The target is a glutaredoxin-like protein from the fungal order Pleosporales. Its site is a surface of helices, loops and a short stretch of strand, addressed here by an antibody Fv.

Target sequence: MFRATSRLLECQVTFFTRSTCGLCDTAKAVVQNVNKTRPLQYQEINVMEPGQEKWKEVYEFDTPVVHIDKASASETTTSSLKLMHRFKEEEVTKLMDEAERS

Starting Fv: VH: QVQLQQSGPRLVRPSQTLSLTCAISGDSLSSRVYELSWIRQSPSRGLEWLGRTMLNGLSSNDYAVSVKSRITVNPDTSRNQFTLQLNSVTPEDTALYYCARVGFHGKGSGEALDYWGQGTLVTVSS VL: QSALTQPASVSGSPGQSITISCTGTSSDIGYFGGVSWYQQHPDKAPKVLLYEVSQRPSGVSSRFSGSKSGNTASLTISGLQAEDQADYHCSSETLSGVDVFGGGTKLTVL

Structure prediction before any mutation:
Amino acid sequence: MFRATSRLLECQVTFFTRSTCGLCDTAKAVVQNVNKTRPLQYQEINVMEPGQEKWKEVYEFDTPVVHIDKASASETTTSSLKLMHRFKEEEVTKLMDEAERS
Amino acid sequence: QVQLQQSGPRLVRPSQTLSLTCAISGDSLSSRVYELSWIRQSPSRGLEWLGRTMLNGLSSNDYAVSVKSRITVNPDTSRNQFTLQLNSVTPEDTALYYCARVGFHGKGSGEALDYWGQGTLVTVSS
Amino acid sequence: QSALTQPASVSGSPGQSITISCTGTSSDIGYFGGVSWYQQHPDKAPKVLLYEVSQRPSGVSSRFSGSKSGNTASLTISGLQAEDQADYHCSSETLSGVDVFGGGTKLTVL
């Protein structure tokens, strides 16, 4: 018998964004739509905000970026599974599947 | 400097497949996010966007509705190039075909085609 | 039929300012459109003049400026010069994520 245990299997999804970014708005909607049918732990980082200098250094000119980490990950890093700029719902779920297998 | 060099046949018969290649120099497809569009131009329709491929961590494509059933764009990162295939061509596919890089990613809300290939004039005729 | 409407031609004299309009539906240009403008001289590939409505890439003269109000974007060329004689194209990303172009405008400098 097969069962899903939702909280232990929910990927951590970190969305890196900035203000006045049309691609970011589109990509956020993609992640939100995935979350409607496949629960995930969502967090959002505006890379231009004070205190985000680490992420600004890496992503200021690359937003939107989404990191997908397995549920047990203690932090998100530049080595995390990621999609950048334009992406679709099925690409997000593909990486969520990959993160769950690790 | 980034340069986009196009190659492909100049004459294709109706019902056959049109294949074009866009080779990139001065940049690497494997080291960063890369996005390339194909555009064609004819006197009757002007500039017409055909589709794009984005190397975004995976590989993603968007195609214009008018050609979606006939078009494929594929990256070849080992050769640093993209290939366009358009199936079942008719004389209405006669046009000057361009590849162009999408630039200005992540800066504000917009993107634009910042480097263009030289263009390939393709005639579809028996 | 182009998704974005531009005048077929415009003309001006050296030193004058001219404006080229680009109009579409709200789904084609109104909300999501980072509008871009391209200059194309005869027998050449297009060259980007503006992106994100009003942003100029490095190397593009400040004589080229852009704006957008509602569903209409505008390219303004001030201090018109003979070398500005070319075709001008607008483009936008639509709500569905595909790109569209205007029909193009031939600028003649008299």
């Amino acid at each position: 018998m097969f069962r899903a245990t939702s909280r232990l299997l929910e990927c951590q999804v970190t969305f890196f964004t900035r203000s006045t970014c049309g691609l970011c708005d589109t990509a956020k909607a993609v992640v939100q739509n995935v979350n409607k049918t496949r629960p995930l732990q969502y967090q959002e980082i505006n890379v231009m905000e004070p205190g985000q200098e680490k992420w600004k250094e890496v992503y200021e000119f690359d937003t939107p970026v989404v990191h997908i980490d397995k549920a047990s990950a203690s932090e998100t890093t530049t080595s995390s599974l990621k999609l950048m700029h334009r992406f679709k719902e099925e690409e997000v779920t593909k990486l969520m599947d990959e993160a769950e297998r690790s | 400097q980034v340069q986009l060099q196009q190659s492909g046949p100049r004459l294709v018969r109706p019902s056959q497949t049109l294949s074009l290649t866009c080779a990139i120099s001065g940049d690497s497809l494997s080291s960063r996010v890369y996005e390339l569009s194909w555009i064609r131009q004819s006197p009757s329709r002007g500039l017409e966007w055909l589709g794009r491929t984005m190397l975004n961590g995976l590989s993603s494509n968007d195609y214009a509705v008018s050609v979606k059933s006939r078009i494929t764009v594929n990256p070849d990162t080992s050769r640093n190039q993209f290939t366009l295939q358009l199936n079942s061509v008719t004389p209405e596919d006669t046009a000057l075909y361009y590849c162009a890089r999408v630039g200005f990613h992540g800066k504000g809300s917009g993107e634009a085609l910042d480097y263009w290939g030289q263009g390939t004039l393709v005639t579809v005729s028996s | 039929q182009s998704a974005l409407t531009q005048p077929a031609s415009v003309s001006g004299s050296p030193g004058q300012s001219i404006t080229i309009s680009c109009t579409g539906t709200s789904s084609d240009i109104g909300y999501f459109g980072g509008v871009s403008w391209y200059q194309q001289h005869p027998d050449k590939a297009p060259k980007v003049l503006l992106y994100e409505v009003s942003q100029r890439p490095s190397g593009v003269s400040s004589r080229f400026s852009g704006s957008k109000s509602g569903n209409t974007a505008s390219l303004t060329i001030s201090g018109l010069q003979a070398e500005d004689q070319a075709d001008y194209h607008c483009s936008s990303e639509t709500l569905s994520g595909v790109d569209v172009f205007g029909g193009g405008t031939k600028l003649t400098v008299l």

Numbering is sequential along each chain. All structures and binding outcomes below come from computation, with no experimental measurement behind them.

At the start, target Arg86 forms salt bridges with heavy-chain Glu35, heavy-chain Glu111 and light-chain Glu93. CDR-H1 lies against target Met84 and His85, CDR-H2 reaches from target Leu83 to Lys94, and CDR-H3 meets target Arg18, Cys21 and Leu23. Each step mutates the best design so far, called the template, and is compared with it.

## Step 1: heavy-chain R52D/N56Y

Heavy-chain Arg52 rests against target Arg86 despite their like charge, while heavy-chain Asn56 hydrogen-bonds to target Glu91 and the backbone of Met84 and Arg86. R52D/N56Y scores below the template and is dropped. No reliable binding geometry emerges, and the effects of the two mutations cannot be separated.

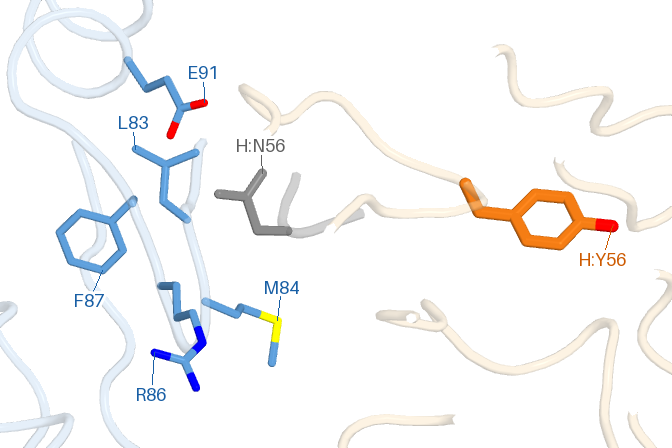
Heavy-chain N56Y overlaid on the template pose near target Met84, Arg86 and Glu91, with the old side chain gray, the new one orange and target residues blue. These views use one predicted model apiece and draw its polar contacts as dashes; the text follows the consensus of the predictions, so the two can differ.

## Step 2: heavy-chain R52S/S60L

R52S/S60L replaces the same arginine together with heavy-chain Ser60, which hydrogen-bonds to target Glu91. Predicted affinity falls sharply, and the Fv cannot be placed with confidence. Leucine cannot supply that hydrogen bond, although either mutation could be responsible.

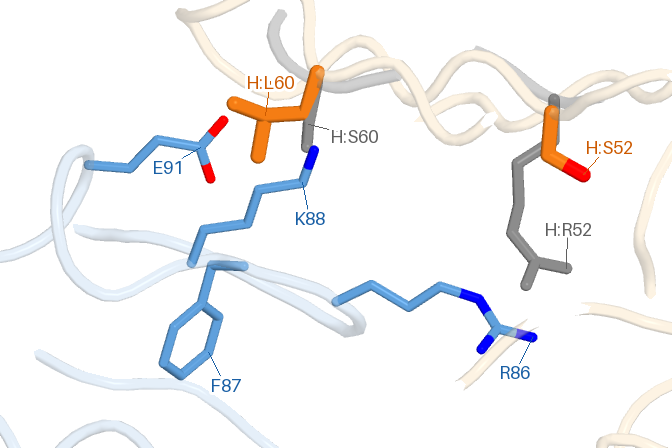
Heavy-chain R52S/S60L overlaid on the template pose near target Arg86, Lys88 and Glu91.

## Step 3: heavy-chain V33S

Val33 in CDR-H1 sits against target Met84 and His85. V33S is favored by the calculation and becomes the template. Serine keeps the Met84 contact and hydrogen-bonds to His85, suggesting that a small hydroxyl suits the imidazole ring better than a branched hydrocarbon does.

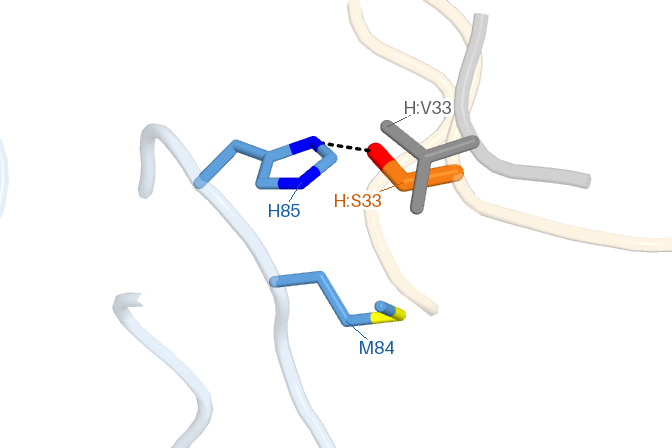
Heavy-chain V33S beside target Met84 and His85.

## Step 4: heavy-chain S60R

S60R exchanges the serine bonded to target Glu91 for a long, positive side chain. The variant is predicted to bind far worse and has no dependable pose. Arginine could in principle pair with the glutamate, but its bulk, or repulsion from nearby target Arg86 and Lys88, may prevent this.

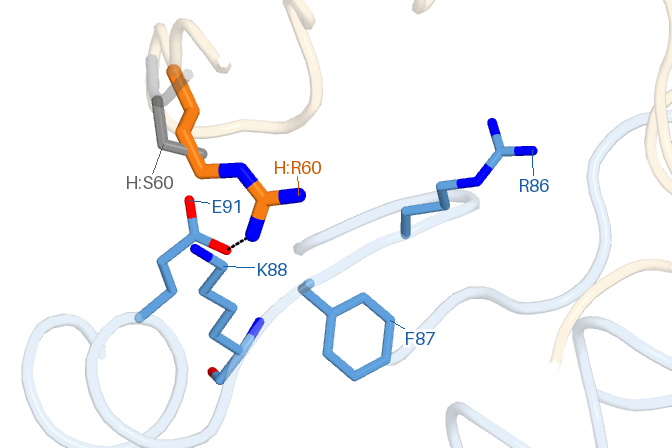
Heavy-chain S60R with target Arg86, Lys88 and Glu91.

## Step 5: heavy-chain E111D

Glu111 in CDR-H3 contacts target Leu23 and pairs with target Arg86. Shortening it through E111D leaves predicted affinity about level, and the template stands. Aspartate retains both interactions, so the exact reach of the acid seems unimportant here.

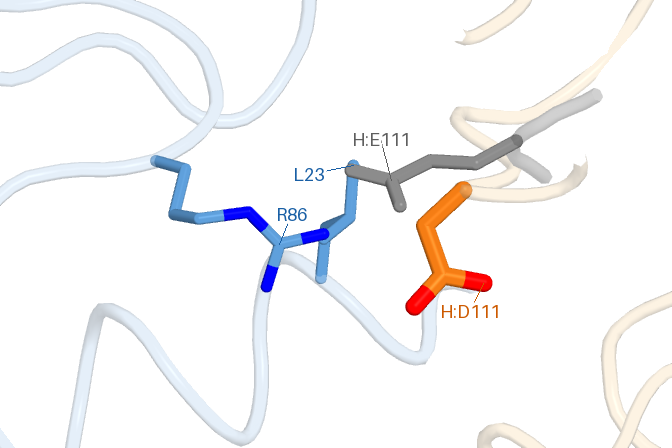
Heavy-chain E111D with target Leu23 and Arg86.

## Step 6: heavy-chain S60G

S60G removes the side chain that hydrogen-bonds to target Glu91. The calculation strongly disfavors it and yields no trustworthy pose. Since glycine adds no bulk, crowding alone cannot explain the results at this position. Loss of the hydroxyl is common to all three replacements and is the likeliest cause.

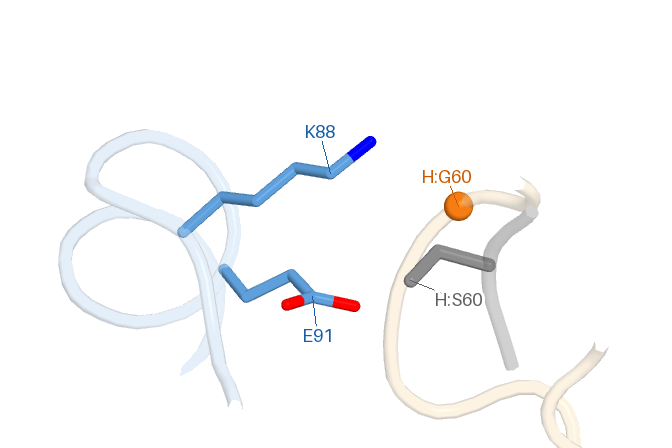
Heavy-chain S60G overlaid on the template pose near target Lys88 and Glu91.

## Step 7: heavy-chain E111L

E111L removes the charge from the residue touching target Leu23 and Arg86. It is predicted to be harmless but is not adopted. Leucine keeps the Leu23 contact without the salt bridge, while heavy-chain Phe104 and Lys107 gain contacts with target Asp62 and Arg18, respectively. The bridge appears dispensable, or else the new packing offsets its loss.

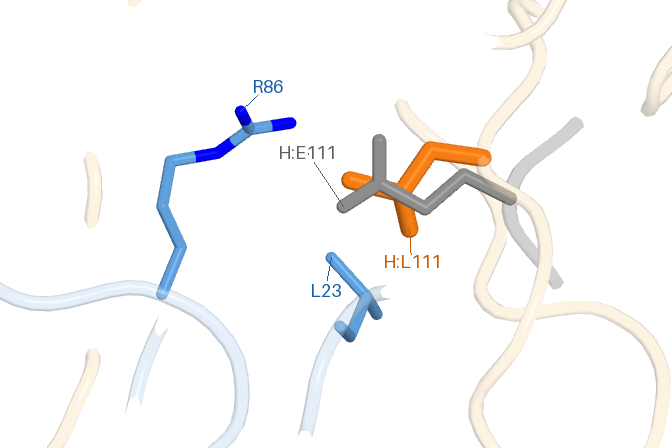
Heavy-chain E111L beside target Leu23 and Arg86.

## Step 8: heavy-chain N56D

N56D converts the amide that bonds to target Glu91 and the Arg86 backbone into an acid of similar size. It scores far below the template, with no well-defined pose. The aspartate side chain cannot donate hydrogen bonds and would bring negative charge close to Glu91, which probably explains the drop.

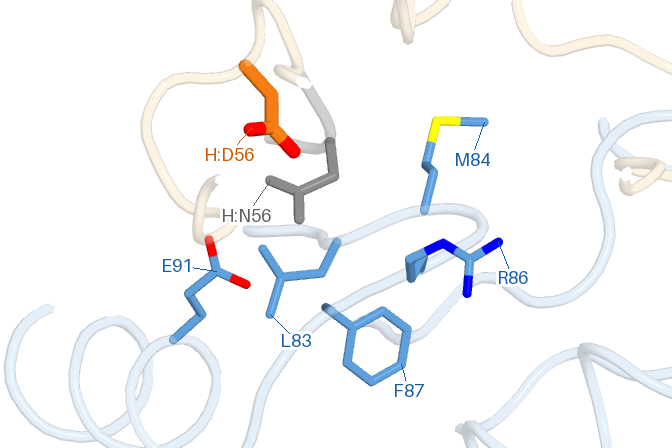
Heavy-chain N56D overlaid on the template pose near target Met84, Arg86 and Glu91.

## Step 9: heavy-chain S33L

Heavy-chain Ser33 touches target Met84 and hydrogen-bonds to His85. With S33L, predicted affinity falls steeply, so serine stays. The complex cannot be modelled with confidence, but leucine lacks the hydroxyl and may be too large for a position that accepts valine.

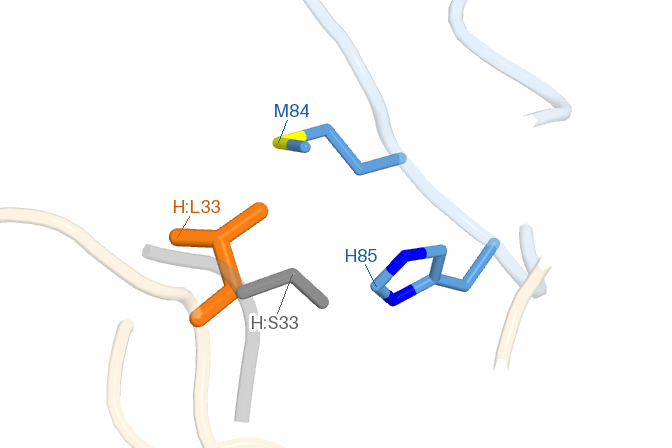
Heavy-chain S33L overlaid on the template pose near target Met84 and His85.

## Step 10: heavy-chain F104S

F104S removes a CDR-H3 ring that lies against target Leu23 and His85. The mutation is predicted to be harmful. Serine finds no lasting contact, the pose shifts, and heavy-chain Ser33 loses its bond to His85. New contacts from heavy-chain Lys107 to target Phe61 and from light-chain Phe32 to target Thr26 do not compensate, suggesting that the ring helps seat the Fv.

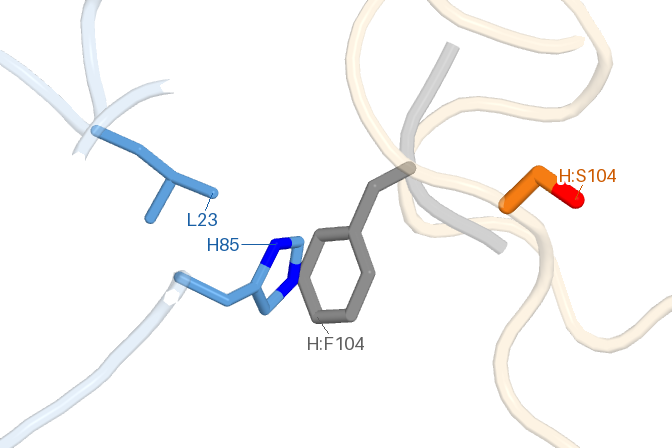
Heavy-chain F104S with target Leu23 and His85.

## Step 11: heavy-chain V102F

Val102 in CDR-H3 makes no consistent contact with the target. Predicted affinity rises with V102F, which is carried forward. The ring reaches target Leu23, probably adding hydrophobic packing that valine is too short to provide. Heavy-chain Glu111 trades its salt bridge with target Arg86 for a hydrogen bond to the Leu23 backbone. Light-chain Phe32 also meets target Thr26, while heavy-chain Ser33 loses contact with target Met84.

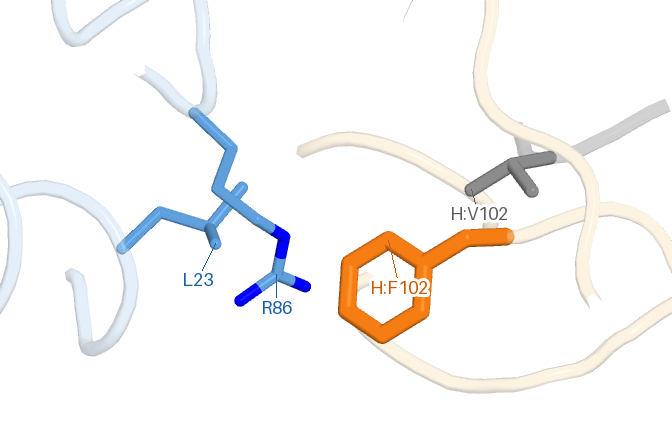
Heavy-chain V102F with target Leu23 and Arg86.

## Step 12: heavy-chain G57A

G57A adds a methyl group to a CDR-H2 glycine that only grazes target Lys82. The variant is predicted to bind worse. Alanine merely brushes target Lys82 and Leu83, and neighboring heavy-chain Asn56 rearranges its contacts with target Leu83 and Met84 and loses its bond to Glu91. Glycine may permit the loop shape that positions this asparagine.

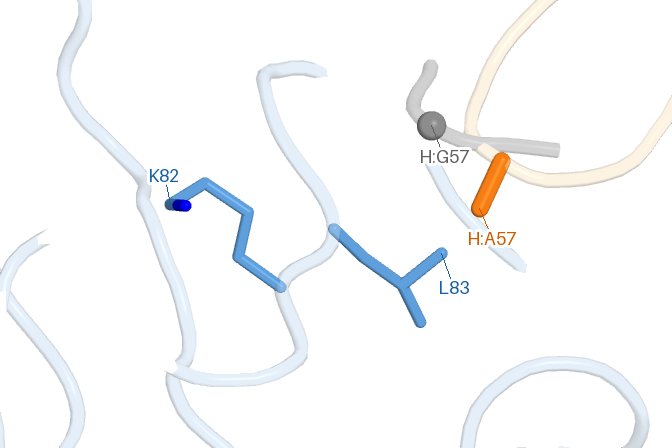
Heavy-chain G57A near target Lys82 and Leu83.

## Step 13: heavy-chain E111M

In the current template, heavy-chain Glu111 touches target Leu23 and hydrogen-bonds to the backbone of Gly22 and Leu23. E111M is disfavored by the calculation. Methionine preserves the packing but loses those bonds, although light-chain Glu52 picks up one to target Gly22. The contrast with the tolerated E111L may reflect the glutamate's changed role after V102F.

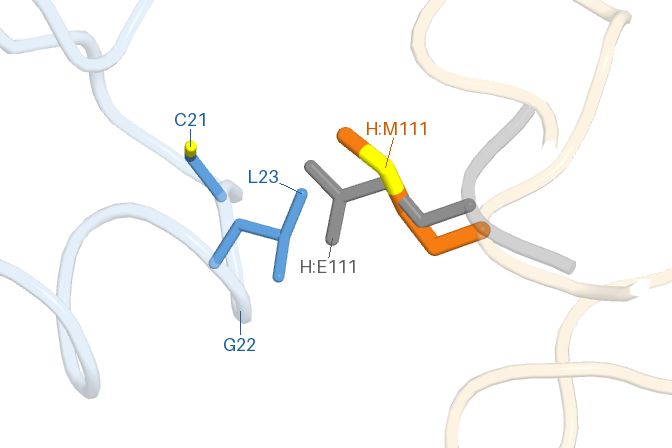
Heavy-chain E111M beside target Cys21, Gly22 and Leu23.

## Step 14: light-chain G34L

G34L adds a side chain at a CDR-L1 position with no persistent target contact. It scores about level with the template and is not kept. Leucine touches target Gly22 and light-chain Glu52 bonds to that residue's backbone, but heavy-chain Arg32 loses packing against target Asp62. These changes may cancel.

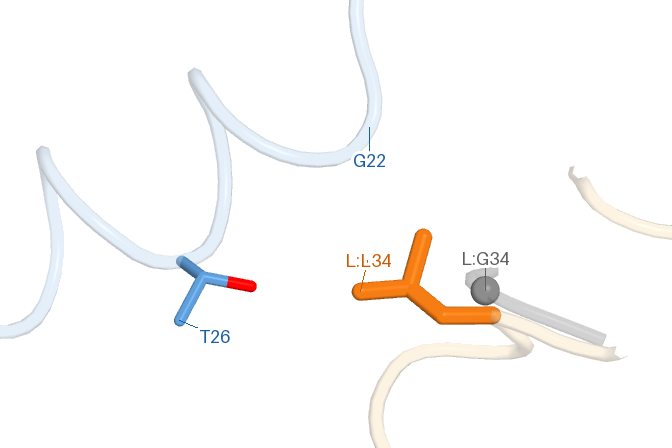
Light-chain G34L near target Gly22 and Thr26.

## Step 15: heavy-chain S30K/light-chain E93Y

S30K changes a heavy-chain serine with no regular target partner, and E93Y replaces a light-chain glutamate that hydrogen-bonds to target Thr26 and pairs with Arg86. The variant is predicted to bind better, and both mutations enter the template.

The tyrosine lies against target Thr26 and Arg86, while the lysine makes no stable contact. Packing on target Arg86 passes from heavy-chain Glu35 and Arg52 to heavy-chain Phe102, and heavy-chain Arg32 shifts its packing from target Asp62 to Val58 and Tyr59. Aromatic rings suit arginine's flat, charged group, which may explain the gain, but neither mutation is tested alone.

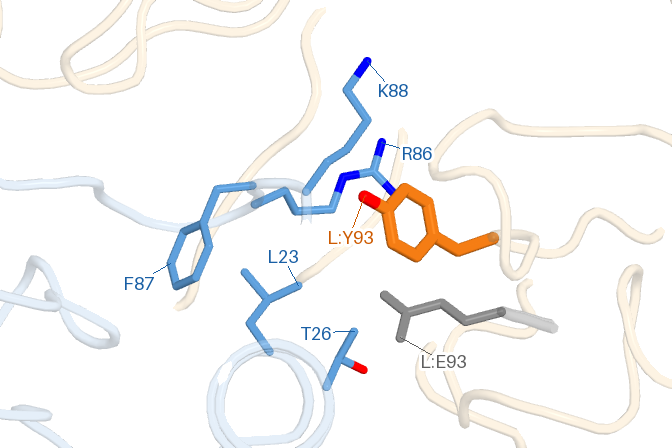
Light-chain E93Y with target Leu23, Thr26 and Arg86.

## Step 16: heavy-chain S33G/L58M

Heavy-chain Ser33 contacts target Met84 and His85, and heavy-chain Leu58 nestles among target Leu83, Glu91, Lys94 and Leu95. S33G/L58M makes little difference to predicted affinity, and the template is retained. Glycine hydrogen-bonds to His85 through its backbone and methionine keeps leucine's partners, so each seems to preserve the essential interaction.

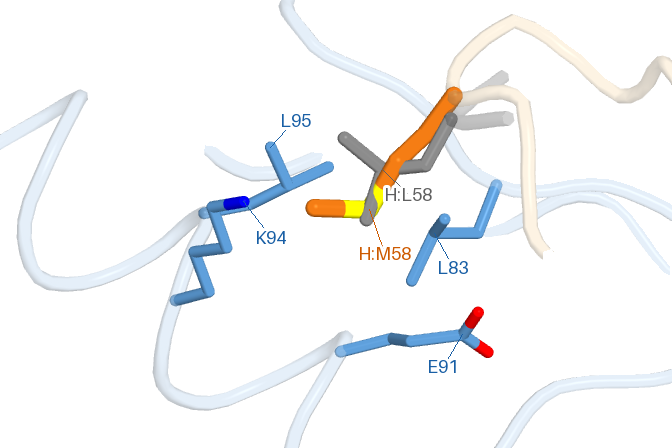
Heavy-chain L58M among target Leu83, Glu91, Lys94 and Leu95.

## Step 17: heavy-chain G106S

Gly106 in CDR-H3 now only skims target Phe61. G106S is predicted to be neutral and is left out. Serine has no steady partner, and a new hydrogen bond from heavy-chain His105 to the backbone of target Thr63 brings no evident benefit.

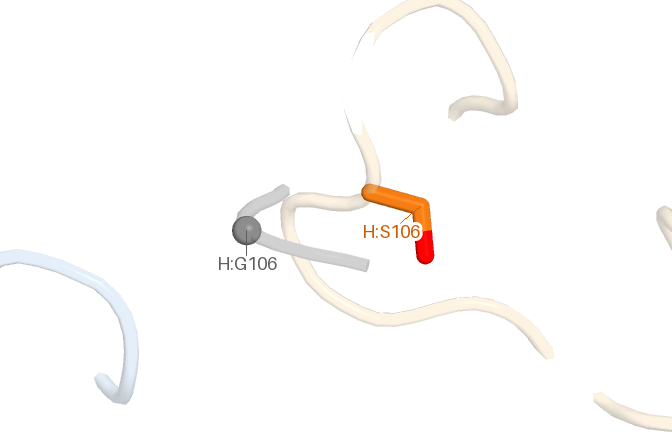
Heavy-chain G106S with the template overlaid on the new pose and no target residue close enough to draw.

## Step 18: light-chain Y93K

Y93K puts a flexible, positive side chain in place of the ring against target Thr26 and Arg86. It scores below the template. Lysine makes only glancing contacts, heavy-chain Phe102 leaves target Arg86, and heavy-chain Arg32 loses its packing on target Val58 and Tyr59. Because heavy-chain Lys30 is still present, the tyrosine probably supports that arrangement, although repulsion between the new lysine and Arg86 may also contribute.

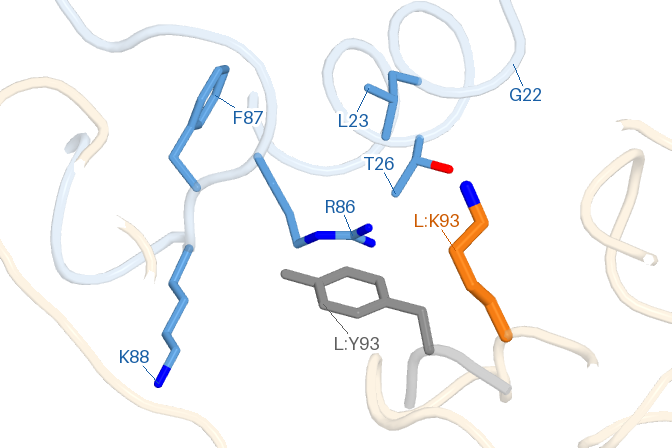
Light-chain Y93K with target Gly22, Leu23, Thr26 and Arg86.

## Final design and target preferences

The best design is that of step 15, combining heavy-chain S30K/V33S/V102F with light-chain E93Y. It is predicted to bind far better than the starting Fv, and its interface is modelled with confidence.

Final Fv: VH: QVQLQQSGPRLVRPSQTLSLTCAISGDSLKSRSYELSWIRQSPSRGLEWLGRTMLNGLSSNDYAVSVKSRITVNPDTSRNQFTLQLNSVTPEDTALYYCARFGFHGKGSGEALDYWGQGTLVTVSS VL: QSALTQPASVSGSPGQSITISCTGTSSDIGYFGGVSWYQQHPDKAPKVLLYEVSQRPSGVSSRFSGSKSGNTASLTISGLQAEDQADYHCSSYTLSGVDVFGGGTKLTVL

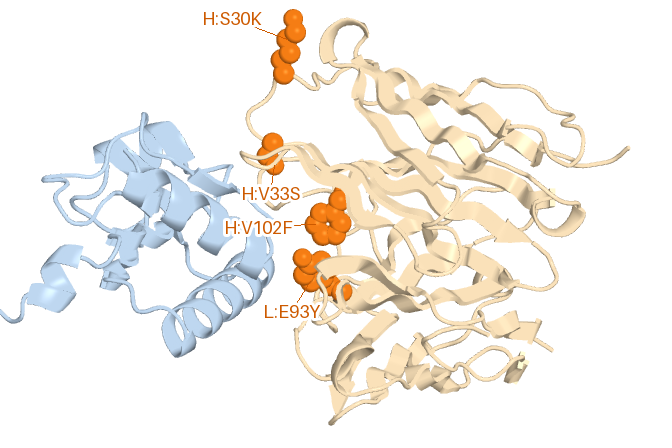
The final complex, with the target pale blue, the Fv pale orange and side chains that differ from the start as orange spheres.

The predictions favor a mixture of acids and aromatic rings around target Arg86: salt bridges from heavy-chain Glu35 and light-chain Asp99, and packing from heavy-chain Phe102 and light-chain Tyr93. Target Leu23 is suited by hydrophobic contact from the same phenylalanine and, with that ring present, by backbone hydrogen bonding from heavy-chain Glu111. At target His85, the preference is for heavy-chain Phe104 and a small, hydrogen-bonding residue at heavy-chain position 33. Target Glu91 is best served by the neutral donors heavy-chain Asn56 and Ser60, with glycine retained at position 57 of that loop.

The calculation disfavors replacing heavy-chain Ser60, placing an acid at heavy-chain position 56, putting leucine at heavy-chain position 33, removing the heavy-chain Phe104 ring, and introducing lysine at light-chain position 93. Heavy-chain position 106 and light-chain position 34 tolerate the mutations tried, without predicted gain.